# Side-chain replacements in a minibinder against a DinB-like protein

The target was a DinB-like domain-containing protein from Deinococcus koreensis, or possibly one domain of it. The site combined a helical surface, bearing both charged and nonpolar side chains, with neighbouring proline-rich loops.

Target sequence: MPAPLPSGSPQVPGTRPDTGPAAALAHELGALEAHLRTRQADWQRPQPGRAWSPAQEAEHVILIGEAGRRAIRLLLSERELRPLPHVPGTLREGRRQAPEFAQPGEAGLAWGELETAWAAHRAALLELAAGVHDRPGRTLWHPFLGEIGAVAWLNSLTAHVRHHRELLEAGARA

Starting binder, 63 residues: QEEISLKEYAYELYNLLKMMMTDEDDTESKSKATRKINKRLMKNFEKFIKKLAKNGGGKKFKF

This is the structural model for those sequences.
Amino acid sequence: MPAPLPSGSPQVPGTRPDTGPAAALAHELGALEAHLRTRQADWQRPQPGRAWSPAQEAEHVILIGEAGRRAIRLLLSERELRPLPHVPGTLREGRRQAPEFAQPGEAGLAWGELETAWAAHRAALLELAAGVHDRPGRTLWHPFLGEIGAVAWLNSLTAHVRHHRELLEAGARA
Amino acid sequence: QEEISLKEYAYELYNLLKMMMTDEDDTESKSKATRKINKRLMKNFEKFIKKLAKNGGGKKFKF
């Protein structure tokens, strides 16, 4: 029977025992998943005022998430890191632009295909998140955040999932 | 500090992503849907790299 671990600072009201980076990611993945289940009726129809359908938006989240997952795996590994040029991401009117490697397919995945790919992605990302930690001197260039370590990379994925969930929710009400 | 051309940047980025992708190169254990995603990521990445190599040459980046 394992001994209880010391809790973090209790001075913030409403702080939960599992408020670390992995818990935040799990929460946002679950919230996005719940919303996607409500979008089957317009799954591949372009959203009002947006270029992407829900299918394309979800595929984009997986593409970014898989790229980020691999970056984090590299940061956690013992492999030698090579310096990367500091190429900043593109902004248009203050908004981050999706990189070319994360562009979804023109039709997006059909619902059954996306559901399968999403489940695998969520499981792999949560498995990775359970062991995420910063290692001294190990950073990789993020186009918008600069040189950041594994924890900040993971937090950037959480923020990205939240952002696209919010966009999808707004598009559903339009 | 060191400067590199867009072409050199493209090669360095390609090598990094290739290394990252080959670490998970067991496609027979993955669903068809997951393989589609991985193919799209790799295809988009290769297209991006080819575009950088074609368009860059003399441009330099600081790191």

The binder met this site with two helices, the loop between them and its terminal strands. All structures and outcomes were computed, and none was tested experimentally. Below, target residues are marked as such, and the baseline means the best design up to that point.

## Y to M at position 9, F to Y at position 48

This variant tied with the baseline by the score and was dropped. In the first helix, M9 kept the tyrosine's contact with target P85 but lost target V87. In the second, Y48 rested against target E100 as phenylalanine had.

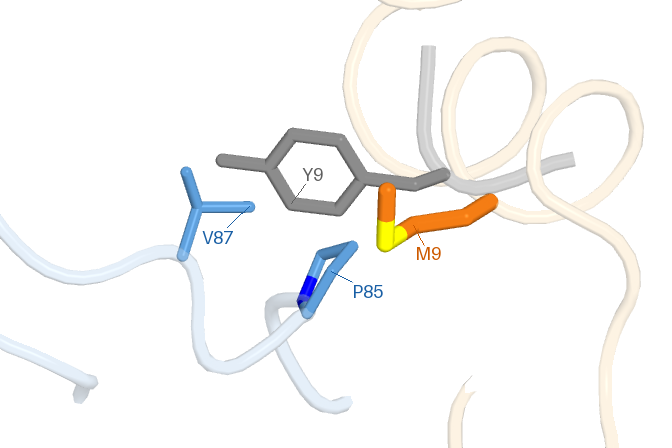
Y to M at position 9, with the old side chain gray, the new one orange and target P85 and V87 blue. The close-ups each come from a single predicted structure, whose polar contacts are dashed; some don't hold up in repeat predictions, and the text doesn't count them.

## Y to L at position 9, N to D at position 38

The model rated binding about equally likely, so the baseline stayed. L9 held only target P85. In the second helix, D38 formed a salt bridge with target R70 but sat near target E66, so attraction and repulsion may have cancelled.

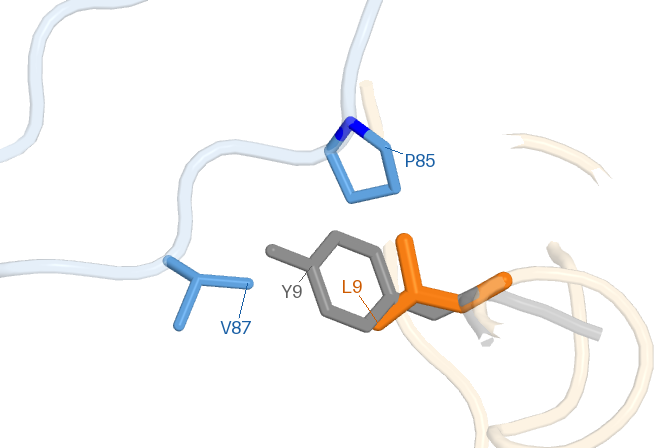
Y to L at position 9, beside target P85 and V87.

## M to W at position 21, A to L at position 33, K to R at position 51

The variant was far inferior by the score and could not be placed reliably. Loop residue M21 had lain against target R70, while in the second helix A33 had met target E113, T116 and A117, and K51 had paired with target E100. Added bulk may have spoiled the fit.

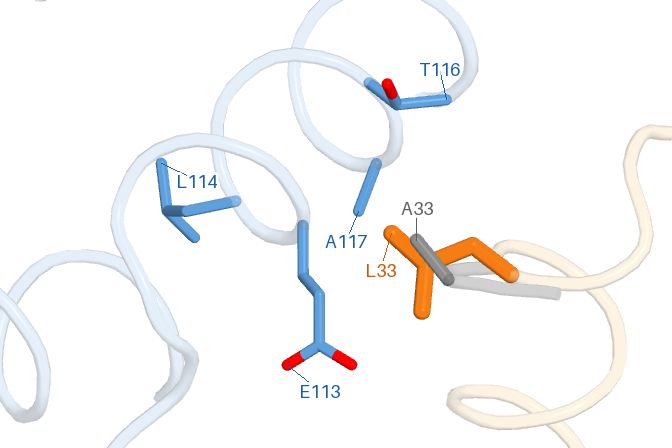
A to L at position 33, near target E113, T116 and A117.

## M to E at position 20, L to W at position 41

By the model, binding became far less likely, and no trustworthy complex emerged. First-helix M20 had touched target R70 and A71, and second-helix L41 target L63. Either a partly buried charge or an oversized ring could have been responsible.

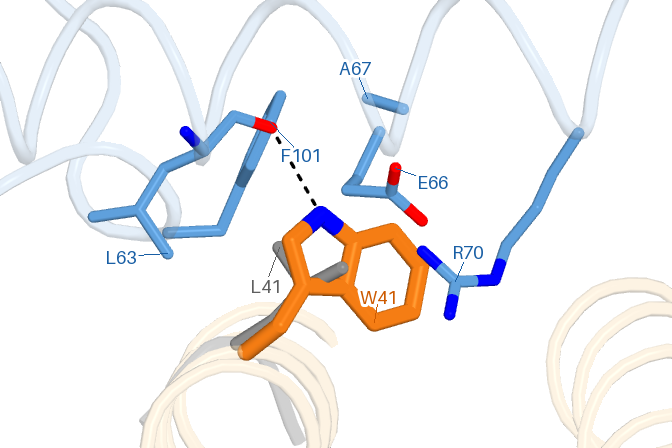
L to W at position 41, among target L63, A67 and F101.

## Y to A at position 9, S to R at position 31

This pair was superior by the score and became the baseline. A9 retained target P85 alone, and second-helix R31 found no stable partner where serine had grazed target T116. In the binder loop, D26 now bridged target R69 and R73 while E24 withdrew. That rearrangement may have helped, as the replaced residues' own contacts did not explain the gain.

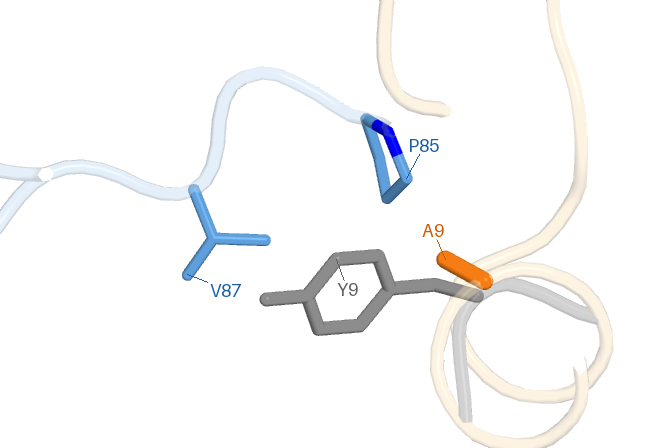
Y to A at position 9, with target P85 and V87.

## M to E at position 19, E to D at position 24

The score was essentially unchanged, and neither replacement was kept. In the first helix, E19 traded packing against target R79 for a salt bridge with it, perhaps an even exchange. D24 only brushed target R73.

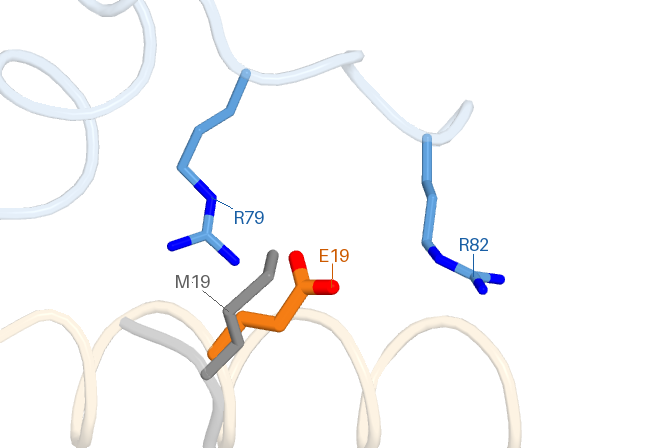
M to E at position 19, near target R79 and R82.

## Q to M at position 1, E to D at position 24

This variant was about as likely to bind, by the model, and was set aside. Position 1 stayed out of the interface. D24 gained salt bridges to target R70 and R73, so extra charge pairs were no guarantee of improvement.

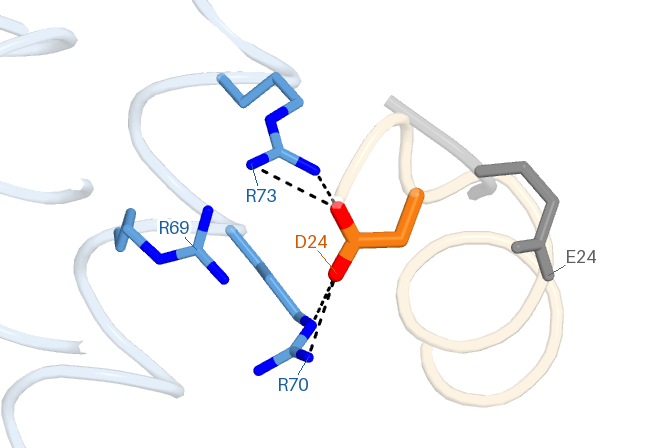
E to D at position 24, with target R69, R70 and R73.

## M to E at position 19, M to W at position 20

The pair scored level with the baseline, which stood. W20 left target R70 and spread over target A71, L74 and L84. E19 gave up target R79, and binder E12 lost its salt bridge to target R82, possibly offsetting the new packing.

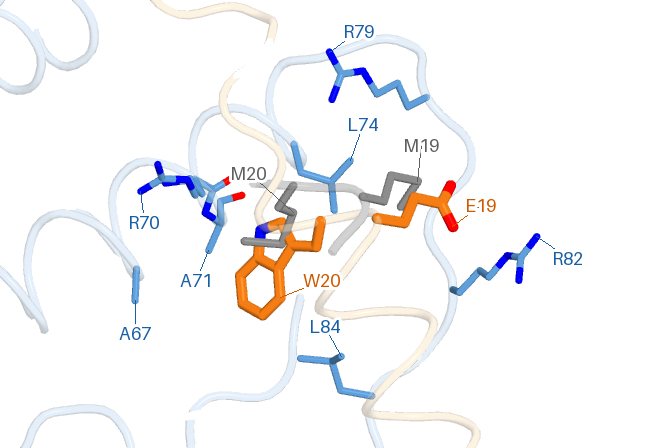
M to W at position 20 and M to E at position 19, near target A71, L74, R79 and L84.

## E to S at position 12, K to V at position 62

The score showed no real difference, and the baseline remained. First-helix S12 lost the salt bridge to target R82, which suggested it was dispensable. In the second strand, V62 still hydrogen-bonded to target H86 through its backbone.

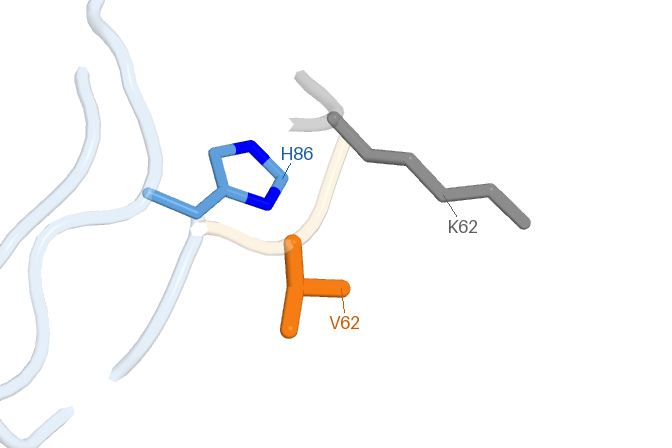
K to V at position 62, beside target H86.

## T to V at position 34, R to K at position 40

These second-helix replacements were far inferior by the score, leaving the binder's placement uncertain. T34 had touched target A117. R40 had paired with target E59 while lying along target L63, P104 and G105. Lysine keeps the charge but lacks arginine's reach and flat guanidinium group, a plausible cause, although valine may have contributed.

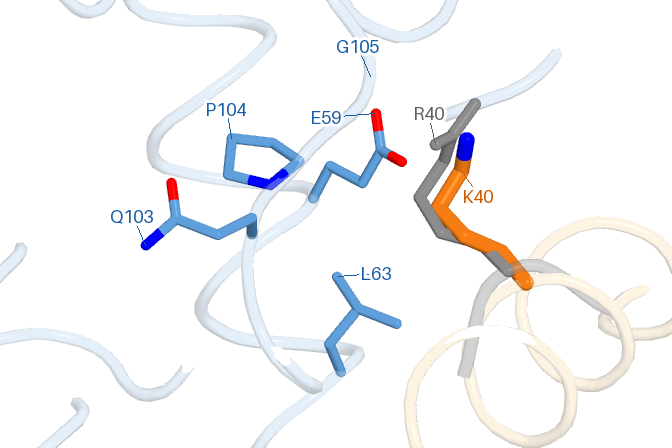
R to K at position 40, among target E59, L63, P104 and G105.

## M to Y at position 19, I to N at position 37, N to P at position 44

The model judged this variant far less likely to bind and found no dependable arrangement. M19 had touched target R79. In the second helix, I37 had covered target I62 and L109, and N44 had hydrogen-bonded to the backbone of target F101 and Q103. Proline cannot donate such bonds and may also have bent the helix.

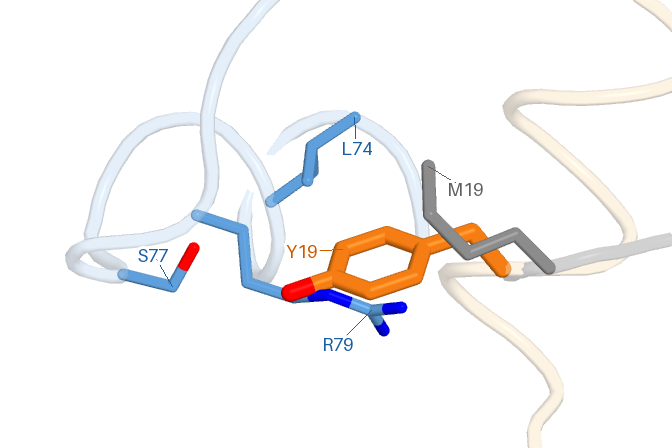
M to Y at position 19, laid onto the earlier design's pose near target L74, S77 and R79.

## D to E at position 23, N to K at position 38

The result was inferior by the score. Loop residue 23 switched its salt bridge from target R73 to target R79, and D26 lost its bridges to target R69 and R73. K38 put a positive charge beside target R70, where asparagine had made a hydrogen bond. Either disturbance could have been costly.

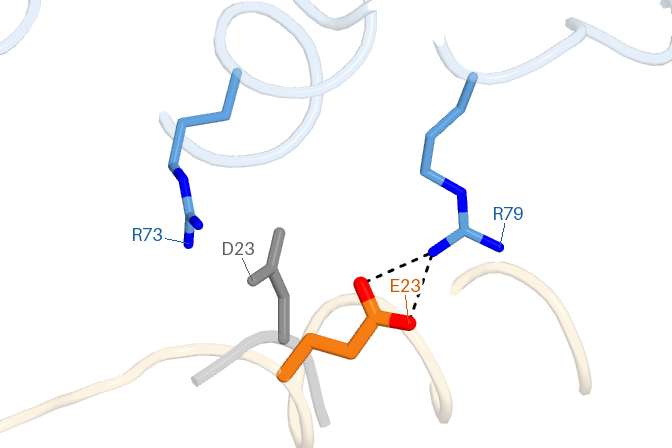
D to E at position 23, with target R73 and R79.

## D to Y at position 23, R to M at position 40

Binding was far less likely, by the model. Y23 lay against target R73, S77 and R79, and M40 against target E59 and L63, but both positions lost their salt bridges. M40 also missed target P104 and G105. Packing apparently could not substitute for the charged contacts.

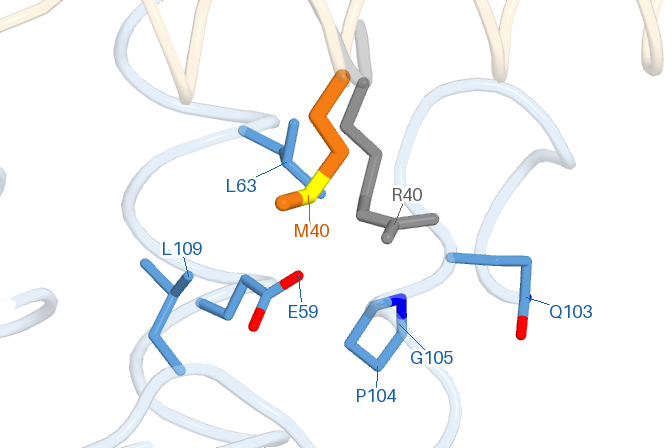
R to M at position 40, near target E59, L63, P104 and G105.

## L to D at position 41, N to Y at position 44

This variant scored as far inferior, without a credible complex. L41 had nestled among target L63, E66, A67 and F101, a largely nonpolar patch whose one charge would be expected to repel aspartate. Tyrosine probably could not reproduce the hydrogen bonds of N44 either.

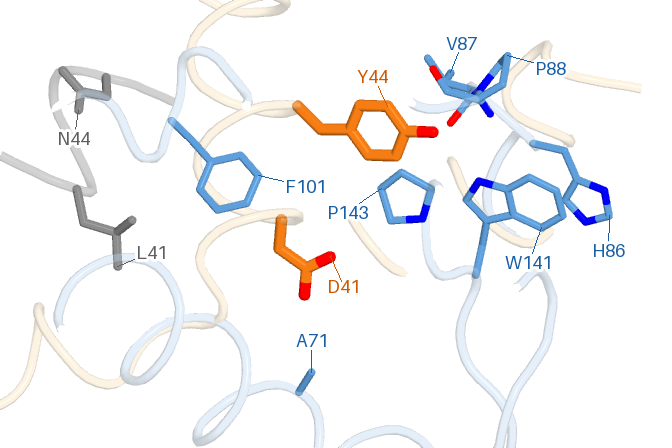
N to Y at position 44 and L to D at position 41, laid onto the earlier design's pose, with target H86, V87 and F101.

## A to L at position 53, G to K at position 58, F to I at position 61

The trio was comparable by the score and was not retained. Helix position 53 and loop position 58 made no lasting target contact before or after. In the second strand, the smaller I61 kept target P85 and released target V87.

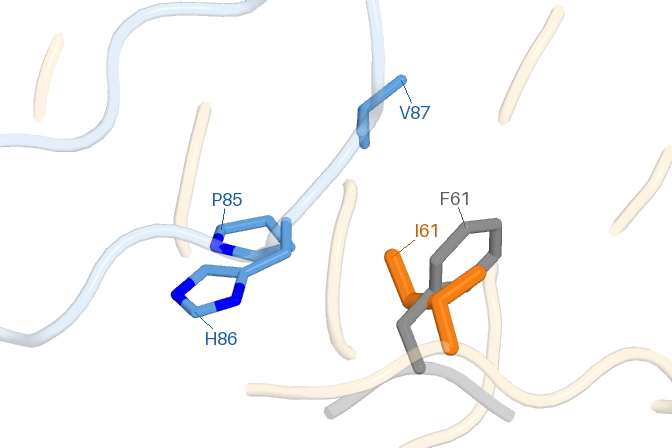
F to I at position 61, beside target P85, H86 and V87.

## A to N at position 33, N to L at position 44, F to Y at position 48

The model made binding far less likely and could not settle on a placement. A33 had been marginal in this baseline, and Y48 had been tolerated earlier. Suspicion therefore fell on L44, which resembles asparagine in size but lacks its hydrogen-bonding amide.

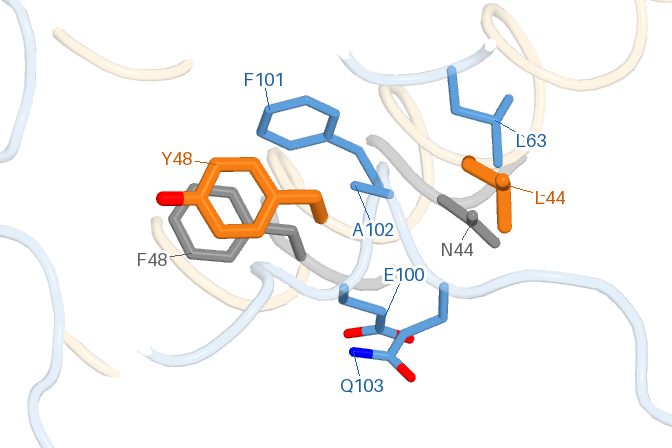
N to L at position 44 and F to Y at position 48, near target E100, F101 and Q103.

## L to Y at position 16, F to V at position 61, K to P at position 62

This variant was superior by the score, and all three replacements entered the baseline. First-helix L16 had touched only target L84, whereas Y16 added target L74, R82 and L140 and hydrogen-bonded to the backbone of target R82. V61 met target H86 and V87, while P62 kept the backbone pairing with target H86 and also leaned on that residue. Either region could have supplied the gain.

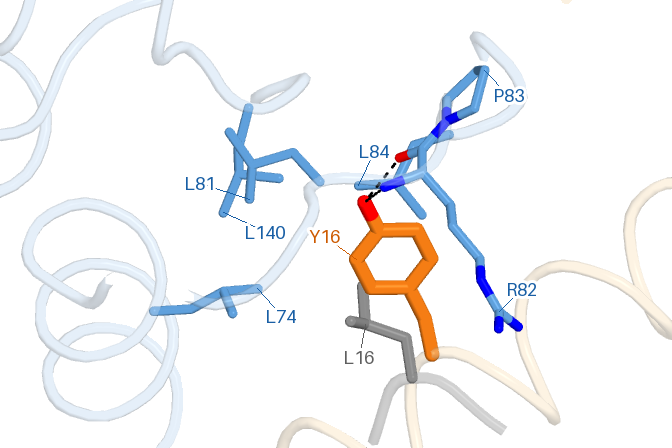
L to Y at position 16, among target L74, R82, L84 and L140.

## Y to W at position 16, K to R at position 36, I to F at position 37

By the score, the combination was far inferior. W16 lost the hydrogen bond to target R82, while second-helix R36 preserved the salt bridge to target E113. F37 touched more of the target than isoleucine had, but binder R40 came away from target P104 and G105, suggesting that the ring crowded it.

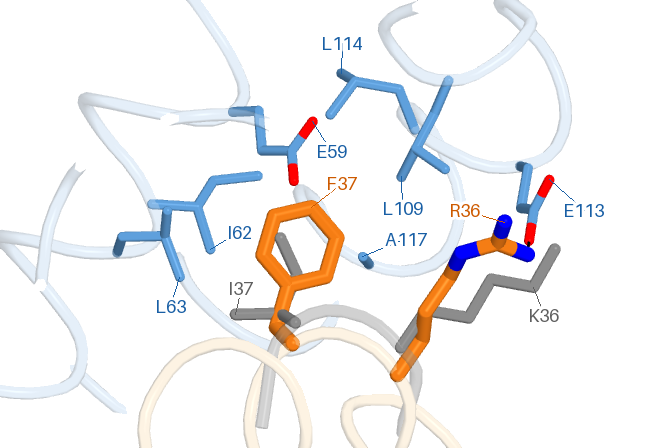
I to F at position 37 and K to R at position 36, near target E59, I62, L109 and E113.

## M to W at position 20, F to Y at position 48

This variant was more likely to bind, by the model, and both replacements were kept. W20 left target R70 and A71 to lie against target L74 and R79, while binder M21 gained contact with target A67 and a backbone hydrogen bond to target R70. Y48 stayed on target E100. Repacking around W20 may explain the gain, but each replacement had earlier appeared in a neutral pair, and neither was tested alone.

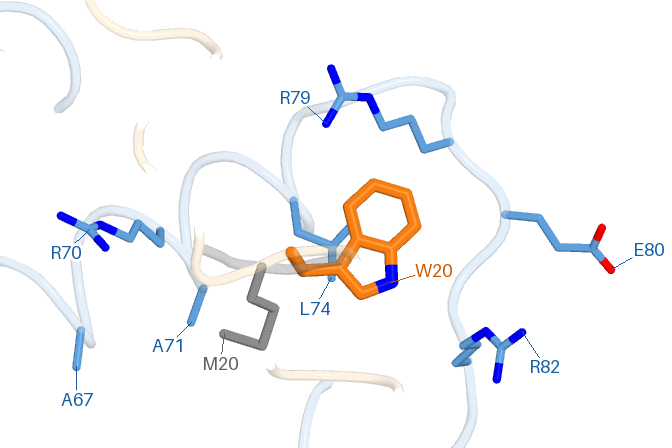
M to W at position 20, with target R70, A71, L74 and R79.

## What the predictions favored

The best design was far superior to the start by the score. It carried the new residues A9, Y16, W20, R31, Y48, V61 and P62.

Final sequence: QEEISLKEAAYELYNYLKMWMTDEDDTESKRKATRKINKRLMKNFEKYIKKLAKNGGGKKVPF

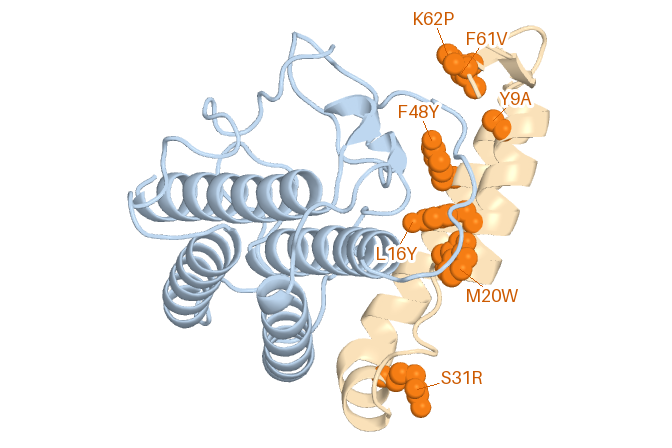
The final complex, with the target pale blue, the binder pale orange and side chains that differ from the start as orange spheres.

The predictions favored a closely fitted second helix. It had medium-sized aliphatic residues at 37 and 41 against target I62, L63, F101 and L109, arginine at 40 for target E59, and asparagine at 44 for the target backbone around F101. Acidic binder loop residues suited target R69, R73 and R79, and lysines at 36, 47 and 51 suited target E113 and E100.

Around that core, the model favored aromatics at 16 and 20 near target L84 and L74, and backbone pairing from position 62 to target H86. Alanine sufficed at 9. Because replacements came in groups, the things to avoid remained inferences: large rings or polar groups at 37 and 41, any departure from R40 or N44, and a positive charge at 38 beside target R70.